The target is a DUF4943 domain-containing protein, with the sequence: MKRFVTLCLFGLLCIFSNAQTPRSIDVPLLETDQEKENYLKQLVKNKRNLIGQPASEVYKALKADGFPIRHMSTSTVGPWSQPDGIEYMTGVICFDKTIKEIEATNIAFLVTIELGLWVNDVDFWQNLPKHNWMEYIQKRTGNDIIQDISYVKMRLH

The starting binder is a nanobody, numbered sequentially along its chain: QVQLVESGGGSVQAGGSLRLSCAASGSLSSFALVAWFRQAPGKGREGVAVILGENYRFDAVKGRFTISQDNAKNTLYLQMNSLKPEDTAMYYCAAQEHIDLYRISFRAGDFDYWGQGTQVTVSS

Folding the sequences together gives this model.
């Protein structure tokens, strides 16, 4: 049934895997919560293929595999009530839904990408463009090196 | 209204372990974000470990601490290993009632519920 997996969307290398067909350029979006959760479990299980790579590789993988990025935030987890009072950005978070959609469904899937950043989080947000800011974040962070990838199944109620 | 009560603090020598508990009077599973903070003398409160959503866990001390949650017992835990004198602090559990989806924050000022704290003292 499945014969090949293309692990490189942008054309350089096709790698055979144990159960795959070649992936179409127009891959349908993952639609159900179960599809999204199953996908993210597999992504994180195989995160060794992404750790040490530029963040652009995870953005490309999500798009190629139909996981939607509908909202983004910064990761600031850590000892951030430091004596200097500064909150430091360490990575980014990708959401499968807009805020409006999350409020309507009470569930979201988040991909957390730790990039080893240590950037003033307020300054980062203040310097974003008003339009296309998610594309800007992906370009600005695209060369930062992936330190870890996790996912979050977030339920509001 | 949820009340949080920490226990399990005490004195331990460097290299030792402690397990902190935080009993909640209400349902911890209803909070998307629960955390442990600490405050050393003369310093501000700093985040130590968090649980976000159903499955995300993070610790700020390079893998030495493990946060966990037992929903049946309505209790949050912090397993602290390889303790160092710099870990000496008052430890607090905390929860956010309302999480800001535009900016998920682990800052102490964004947490709504706090315990009274339990002291951890690590001697060299």
């Amino acid at each position: 049934m499945k014969r090949f997996v293309t692990l490189c969307l942008f054309g350089l290398l096709c790698i055979f895997s144990n159960a795959q067909t070649p992936r179409s350029i127009d891959v349908p979006l993952l639609e159900t919560d179960q599809e999204k959760e199953n996908y993210l479990k597999q992504l994180v299980k195989n995160k060794r293929n992404l750790i040490g790579q530029p963040a652009s590789e995870v953005y490309k993988a999500l798009k190629a595999d139909g996981f939607p990025i509908r909202h983004m935030s910064t990761s600031t987890v850590g000892p951030w009530s430091q004596p200097d009072g500064i909150e430091y950005m360490t990575g980014v978070i990708c959401f499968d839904k807009t805020i409006k959609e999350i409020e309507a469904t009470n569930i979201a899937f988040l991909v957390t990408i730790e990039l080893g950043l240590w950037v003033n989080d307020v300054d980062f947000w203040q310097n974003l463009p008003k339009h296309n800011w998610m594309e800007y974040i992906q370009k600005r962070t695209g060369n930062d090196i992936i330190q870890d990838i996790s996912y979050v199944k977030m339920r509001l109620h | 209204q949820v009340q949080l009560v920490e226990s399990g603090g005490g004195s331990v020598q460097a290299g030792g372990s402690l397990r902190l508990s935080c009993a909640a009077s209400g349902s911890l599973s209803s909070f998307a974000l629960v955390a442990w903070f600490r405050q050393a003398p003369g310093k501000g409160r700093e985040g130590v470990a968090v649980i976000l959503g159903e499955n995300y866990r993070f610790d700020a001390v390079k893998g030495r601490f493990t946060i966990s949650q037992d929903n049946a017992k309505n209790t949050l835990y912090l397993q602290m290993n390889s303790l160092k004198p710099e870990d000496t602090a008052m430890y607090y559990c905390a929860a956010q009632e309302h999480i800001d989806l535009y900016r998920i924050s682990f800052r102490a000022g964004d947490f709504d519920y706090w315990g009274q704290g339990t002291q951890v003292t690590v001697s060299s």

All structures and binding outcomes described here are computed by a model, and none is measured.

Carrying Y102P+F106Q, the nanobody is predicted to form a far less stable complex than its parent, the best design so far and at this point the starting sequence. In the parent, Y102 of CDR3 rests against I99 on a target helix, while F106 has no lasting contact. The mutant cannot be placed reliably on the target. Proline removes the aromatic ring and restricts the backbone, which may distort CDR3, although its effect cannot be separated from that of F106Q.

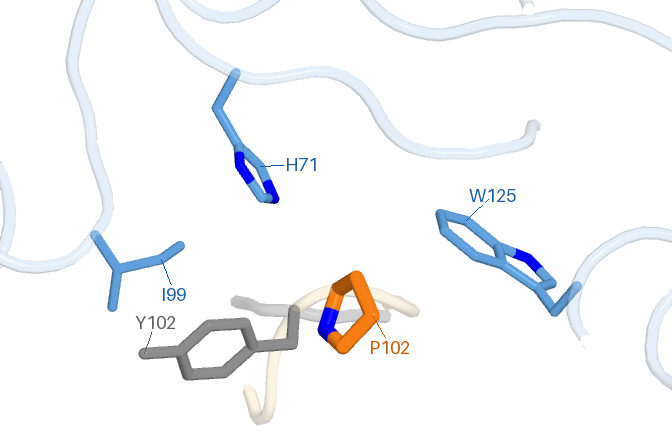
Y102P is shown with target H71, I99 and W125, with the old side chain in gray, the new one in orange and target residues in blue. In every panel, a dashed line is a polar contact in that particular model; the text counts only contacts that most of the models share.

The predicted affinity conferred by N55H+Y56F+F58L trails far behind that of the parent. In CDR2, N55 originally hydrogen-bonds to the backbone of target Y151 and K153, Y56 lies against S150 and V152 on the same target strand, and F58 has no steady partner. No dependable binding mode remains. The bulkier histidine may be unable to reproduce the hydrogen bonds of the asparagine amide.

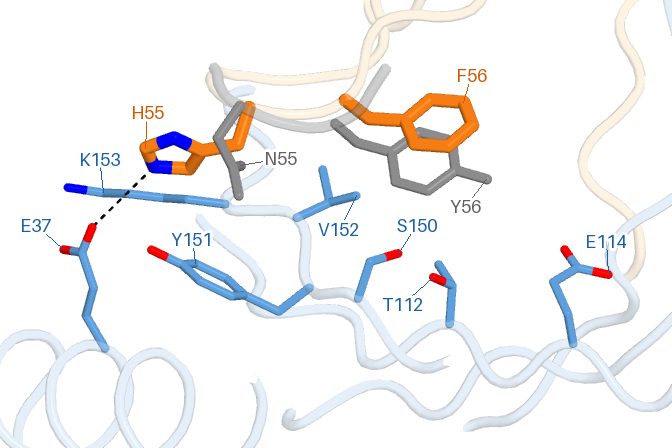
N55H and Y56F are shown beside target S150, Y151, V152 and K153.

For the G53L+E54D+Y56M mutant, the computed strength of binding shrinks sharply. The parent's G53 just grazes target V152, K153 and M154, while its E54 pairs backbone to backbone with target K153 and forms salt bridges with K153 and R155. The mutant's position is uncertain, but leucine could crowd the strand, the shorter aspartate could fall short of the basic residues, and methionine lacks the flat ring of Y56.

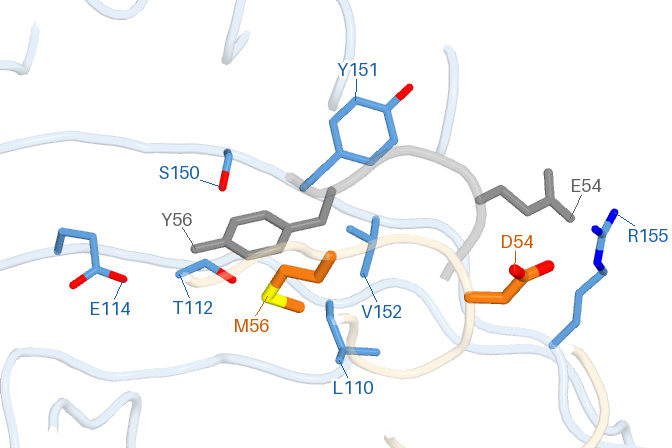
Y56M and E54D are shown with target S150, Y151, V152 and R155.

With N55Y+F58L+F106L, the modelled complex appears much less stable than the parent's and has no well-defined arrangement. Of the replaced binder residues, only N55 steadily engages the target, along Y151 to K153. A large ring plausibly fits poorly where a small amide bonds to backbone, though the two phenylalanines might also matter by supporting the nanobody's own loops.

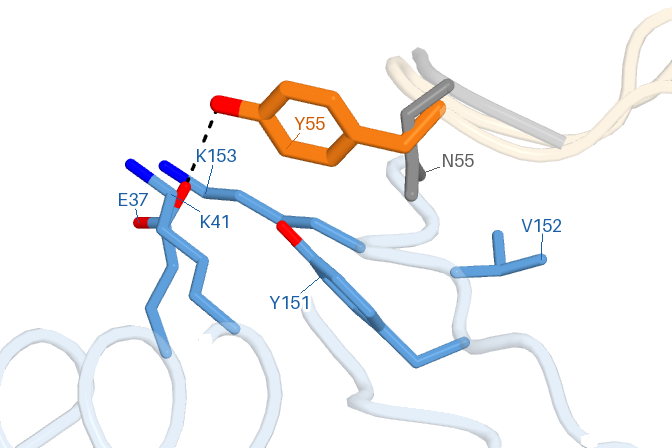
N55Y is shown with target E37, K41, Y151, V152 and K153.

The affinity expected from E54M+Y56V falls far below the parent's, and no convincing docked structure emerges. Methionine has no charge with which to replace the salt bridges from E54 to target K153 and R155, and valine offers less surface than tyrosine to target S150 and V152. Either loss could loosen the hold of CDR2 on this strand.

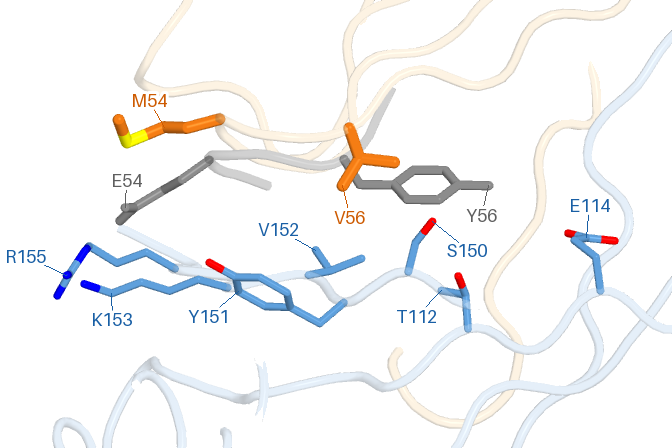
Y56V and E54M are laid onto the parent's pose beside target S150, V152, K153 and R155.

For L52V+Y102I, predicted binding weakens greatly. In the parent, L52 touches target V152 and Y102 touches target I99, whereas the mutant has no trustworthy placement. Both replacements are hydrophobic, but smaller and branched near the backbone, which suggests that reach or shape matters at one or both positions.

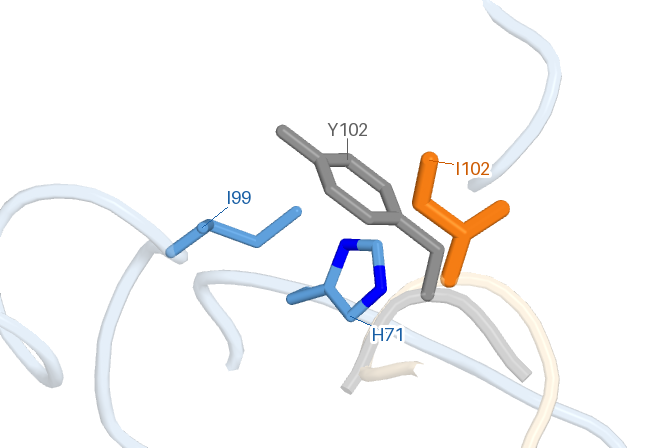
The binder swap Y102I is shown with target H71 and I99.

Carrying I104Q+F106V, the complex is computed to be far less stable than the parent's, and its geometry is unresolved. The parent's I104 only brushes target S73, T76, F95 and L110, and its F106 makes no persistent contact, so direct interactions explain little of the loss. A polar glutamine may be unwelcome beside this partly hydrophobic surface, or the swaps may reshape CDR3.

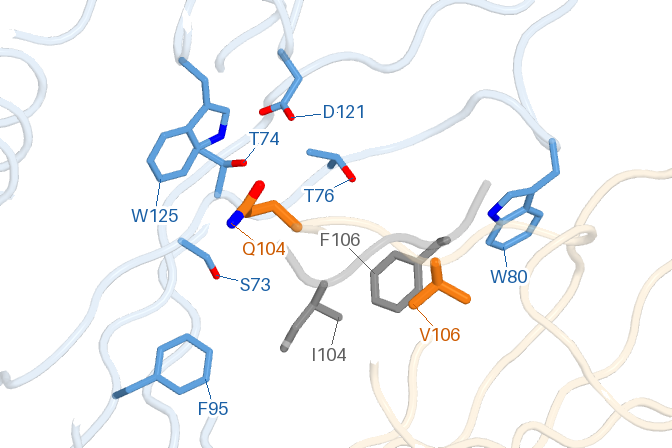
I104Q and F106V are shown with target S73, T76, W80 and F95.

The modelled affinity of F58Y+Y102P+I104L lags far behind the parent's, with no reliable complex to inspect. The clearest interaction at stake is that between binder Y102 and target I99, since binder F58 has no stable contact and I104 has only glancing ones. Proline at 102 again accompanies a large loss, consistent with a backbone penalty, but again it comes with other swaps.

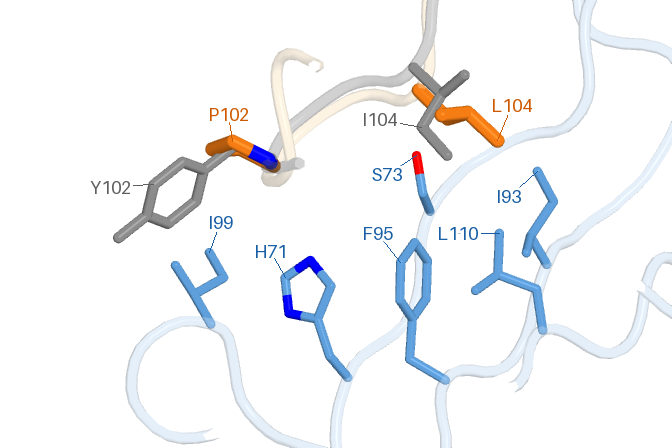
Y102P and I104L are shown with target H71, S73, I93, F95 and I99.

For L52I+L101S+F106L, the expected strength of binding drops steeply, and the nanobody finds no settled position. The parent's L101 sits among target I99, I102, M154 and L156, while its backbone hydrogen-bonds to target H71. A small polar serine would leave this hydrophobic patch poorly covered. That is a likely contributor, although L52I may also disturb the contact with target V152.

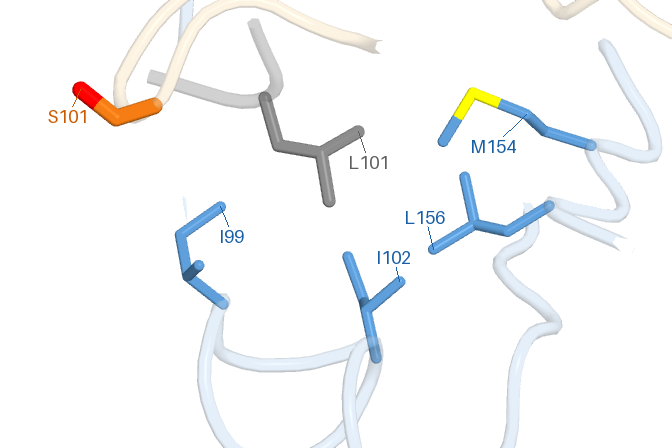
L101S is laid onto the parent's pose among target I99, I102, M154 and L156.

With E54R+N55P+F58M, the predicted complex is far less stable than the parent's and cannot be defined with confidence. Arginine puts a positive charge where E54 pairs with target K153 and R155, and proline removes the amide that N55 offers to the target backbone. Charge repulsion and disrupted pairing along the strand are both reasonable explanations.

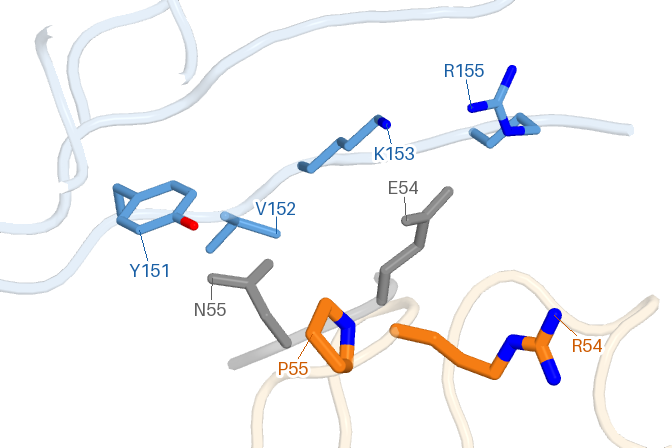
E54R and N55P are superimposed on the parent's pose beside target Y151, V152, K153 and R155.

The affinity computed for L52N+I104L is much lower than the parent's, and the binding mode is left uncertain. Asparagine brings a polar group to the position where L52 meets the nonpolar target V152, which probably costs hydrophobic contact. I104L alters a residue that only skims the target, but its different branching could still affect CDR3.

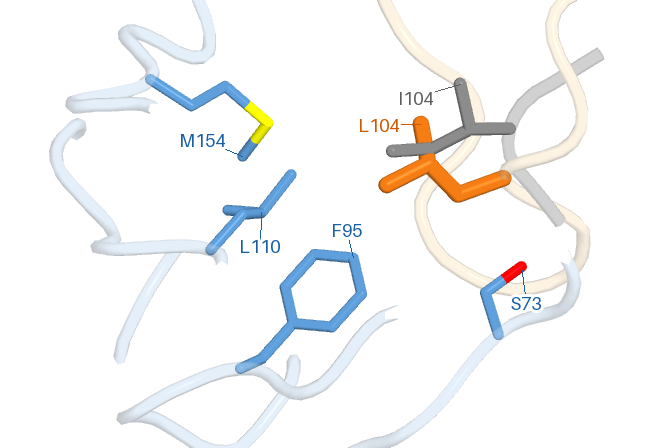
I104L is shown with target S73, F95, L110 and M154.

For the S30R+V50I mutant, the predicted strength of binding grows. In CDR1, S30 scarcely reaches target L156, whereas the longer R30 lies against target H157, and the backbone of binder S29 gains a hydrogen bond to that histidine. Position 50 in CDR2 has no steady target contact as either valine or isoleucine. The added reach toward the end of the target chain may explain the gain, though an indirect contribution from I50 is possible. Both swaps are carried forward in the new parent.

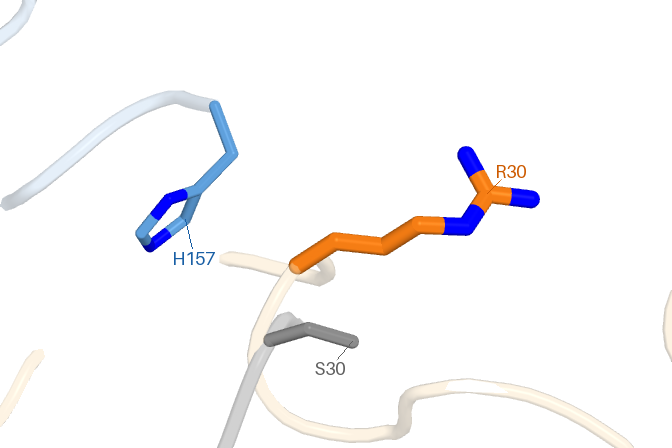
S30R is shown with target H157.

Carrying E54P+N55S+R103L, the modelled complex appears far less stable than that of the new parent and lacks a credible geometry. In this parent, R103 of CDR3 forms salt bridges with target E87 and D121 and leans on target W125. Leucine cannot supply that charge, while the CDR2 swaps remove the partner of target K153 and R155 and shorten the side chain that bonds to the strand's backbone. Both loops probably lose their grip.

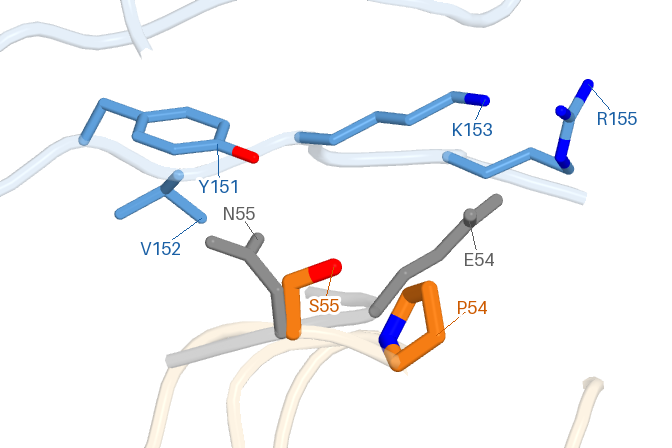
N55S and E54P are laid onto the parent's pose beside target Y151, V152, K153 and R155.

The predicted affinity conferred by I50A+Y102F+F106R trails that of the parent. Binder F102 keeps the tyrosine's contacts with target H71 and I99, reaches W133 and pairs with the backbone of T74. Binder R106 exchanges the phenylalanine's contact with target W80 for hydrogen bonds to the T76 backbone and to T90. A50, like I50, has no regular contact with the target.

Elsewhere, binder S29 loses its hydrogen bond to target H157, E54 its salt bridge to target K153, and N55 its packing against target Y151. The gains in CDR3 thus seem to be outweighed, perhaps because the smaller alanine gives CDR2 less support, although no swap is isolated. The parent is retained.

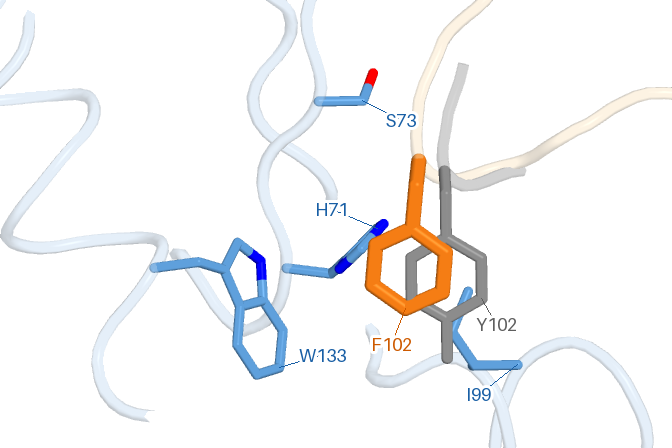
Y102F is shown with target H71, S73, I99 and W133.

For S29Q+L101M+R107G, computed binding strengthens relative to the parent. M101 preserves the backbone hydrogen bond to target H71 and the contacts with I99 and M154, but touches target F95 in place of I102. The other swaps give up interactions: Q29 only grazes target H157, to which S29 is hydrogen-bonded, and G107 loses the salt bridge and packing of R107 with target E87.

Meanwhile, the unchanged binder Y102 gains backbone hydrogen bonding to target T74 and a contact with W125. A flexible methionine, a more pliable loop at glycine, or both may let CDR3 settle closer to the strand bearing T74, which would repay the lost salt bridge. All three swaps pass into the new parent.

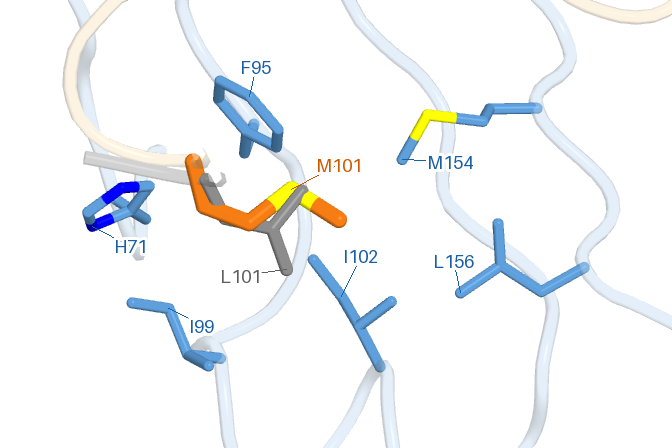
L101M is shown with target H71, F95, I99, I102 and M154.

With R30S+A32P+G53S, the complex is predicted to be much less stable than the parent's, and no clear docking survives. In the parent, R30 now makes only slight contact with target H157, A32 rests on target M154, and G53 lies just at the surface of target V152 to M154. Proline may bend CDR1, and even a small side chain at 53 may obstruct the approach to the strand. The share due to restoring S30 is unknown.

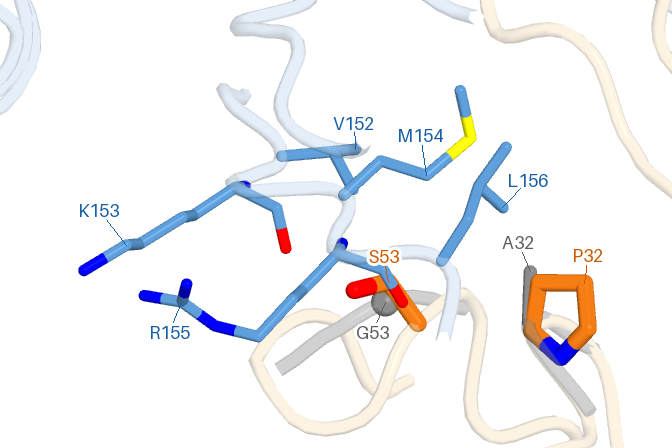
G53S and A32P are superimposed on the parent's pose beside target V152 to L156.

The affinity expected from Y102N+I104A+G107L falls far short of the parent's, and the mutant cannot be positioned with any certainty. The parent's Y102 contacts target H71, I99, W125 and W133, while its I104 now pairs with the backbone of target T74 and T76 and lies against I93. Asparagine and alanine could in principle keep the backbone bonds, but would remove much of the surrounding nonpolar contact. Leucine at 107 might also constrain the loop, although the glycine it replaces has no steady partner on the target.

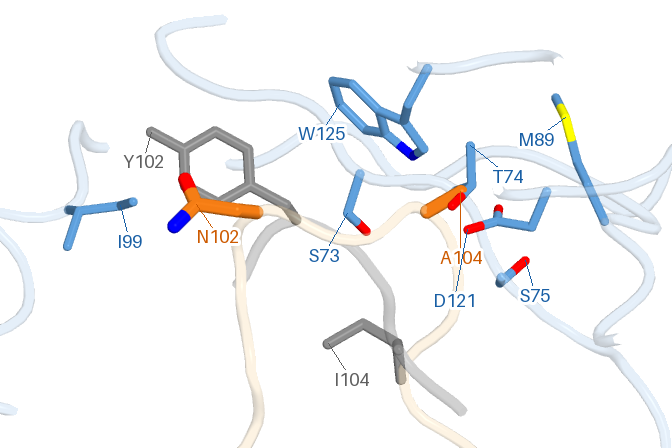
I104A and Y102N are laid onto the parent's pose with target S73, T74, I99 and W125.

The best design overall carries S29Q+S30R+V50I+L101M+R107G. Its interface is modelled with confidence, and it is predicted to bind far better than the starting nanobody.

Its sequence is: QVQLVESGGGSVQAGGSLRLSCAASGSLQRFALVAWFRQAPGKGREGVAIILGENYRFDAVKGRFTISQDNAKNTLYLQMNSLKPEDTAMYYCAAQEHIDMYRISFGAGDFDYWGQGTQVTVSS

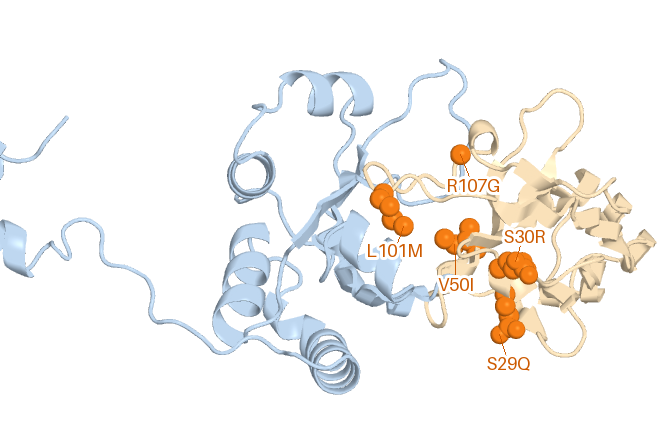
The whole final complex is shown with the target in pale blue, the binder in pale orange and the side chains that differ from the start as orange spheres.

The predictions favor a binder that hydrogen-bonds to two stretches of target backbone and covers the hydrophobic surface nearby. Along target S150 to R155, the preferred CDR2 has glutamate at 54 to meet target K153 and R155, asparagine at 55 to bond to the backbone, and leucine at 52 and tyrosine at 56 against target V152, with glycine at 53 apparently leaving room for close approach. Along target H71 to T76, the preferred CDR3 has a flexible hydrophobic residue at 101 for target F95, I99 and M154, an aromatic ring at 102 for target I99, W125 and W133, and isoleucine at 104 for target I93. Binder R103 and S105 supply a positive charge and a hydrogen bond to target E87, although binder D110 leaves a like charge near that glutamate. In CDR1, the small A32 rests on target M154.

The predictions disfavor mutants that put proline into these contact segments, remove or reverse the charge at binder position 54, or place small or polar side chains at 52, 101, 102 and 104. By contrast, the hydrogen bond from binder S29 and the salt bridge from R107 can be given up in a design whose CDR3 gains backbone pairing. Because every mutant combines swaps, these preferences are inferred from combinations and remain tentative for any single position.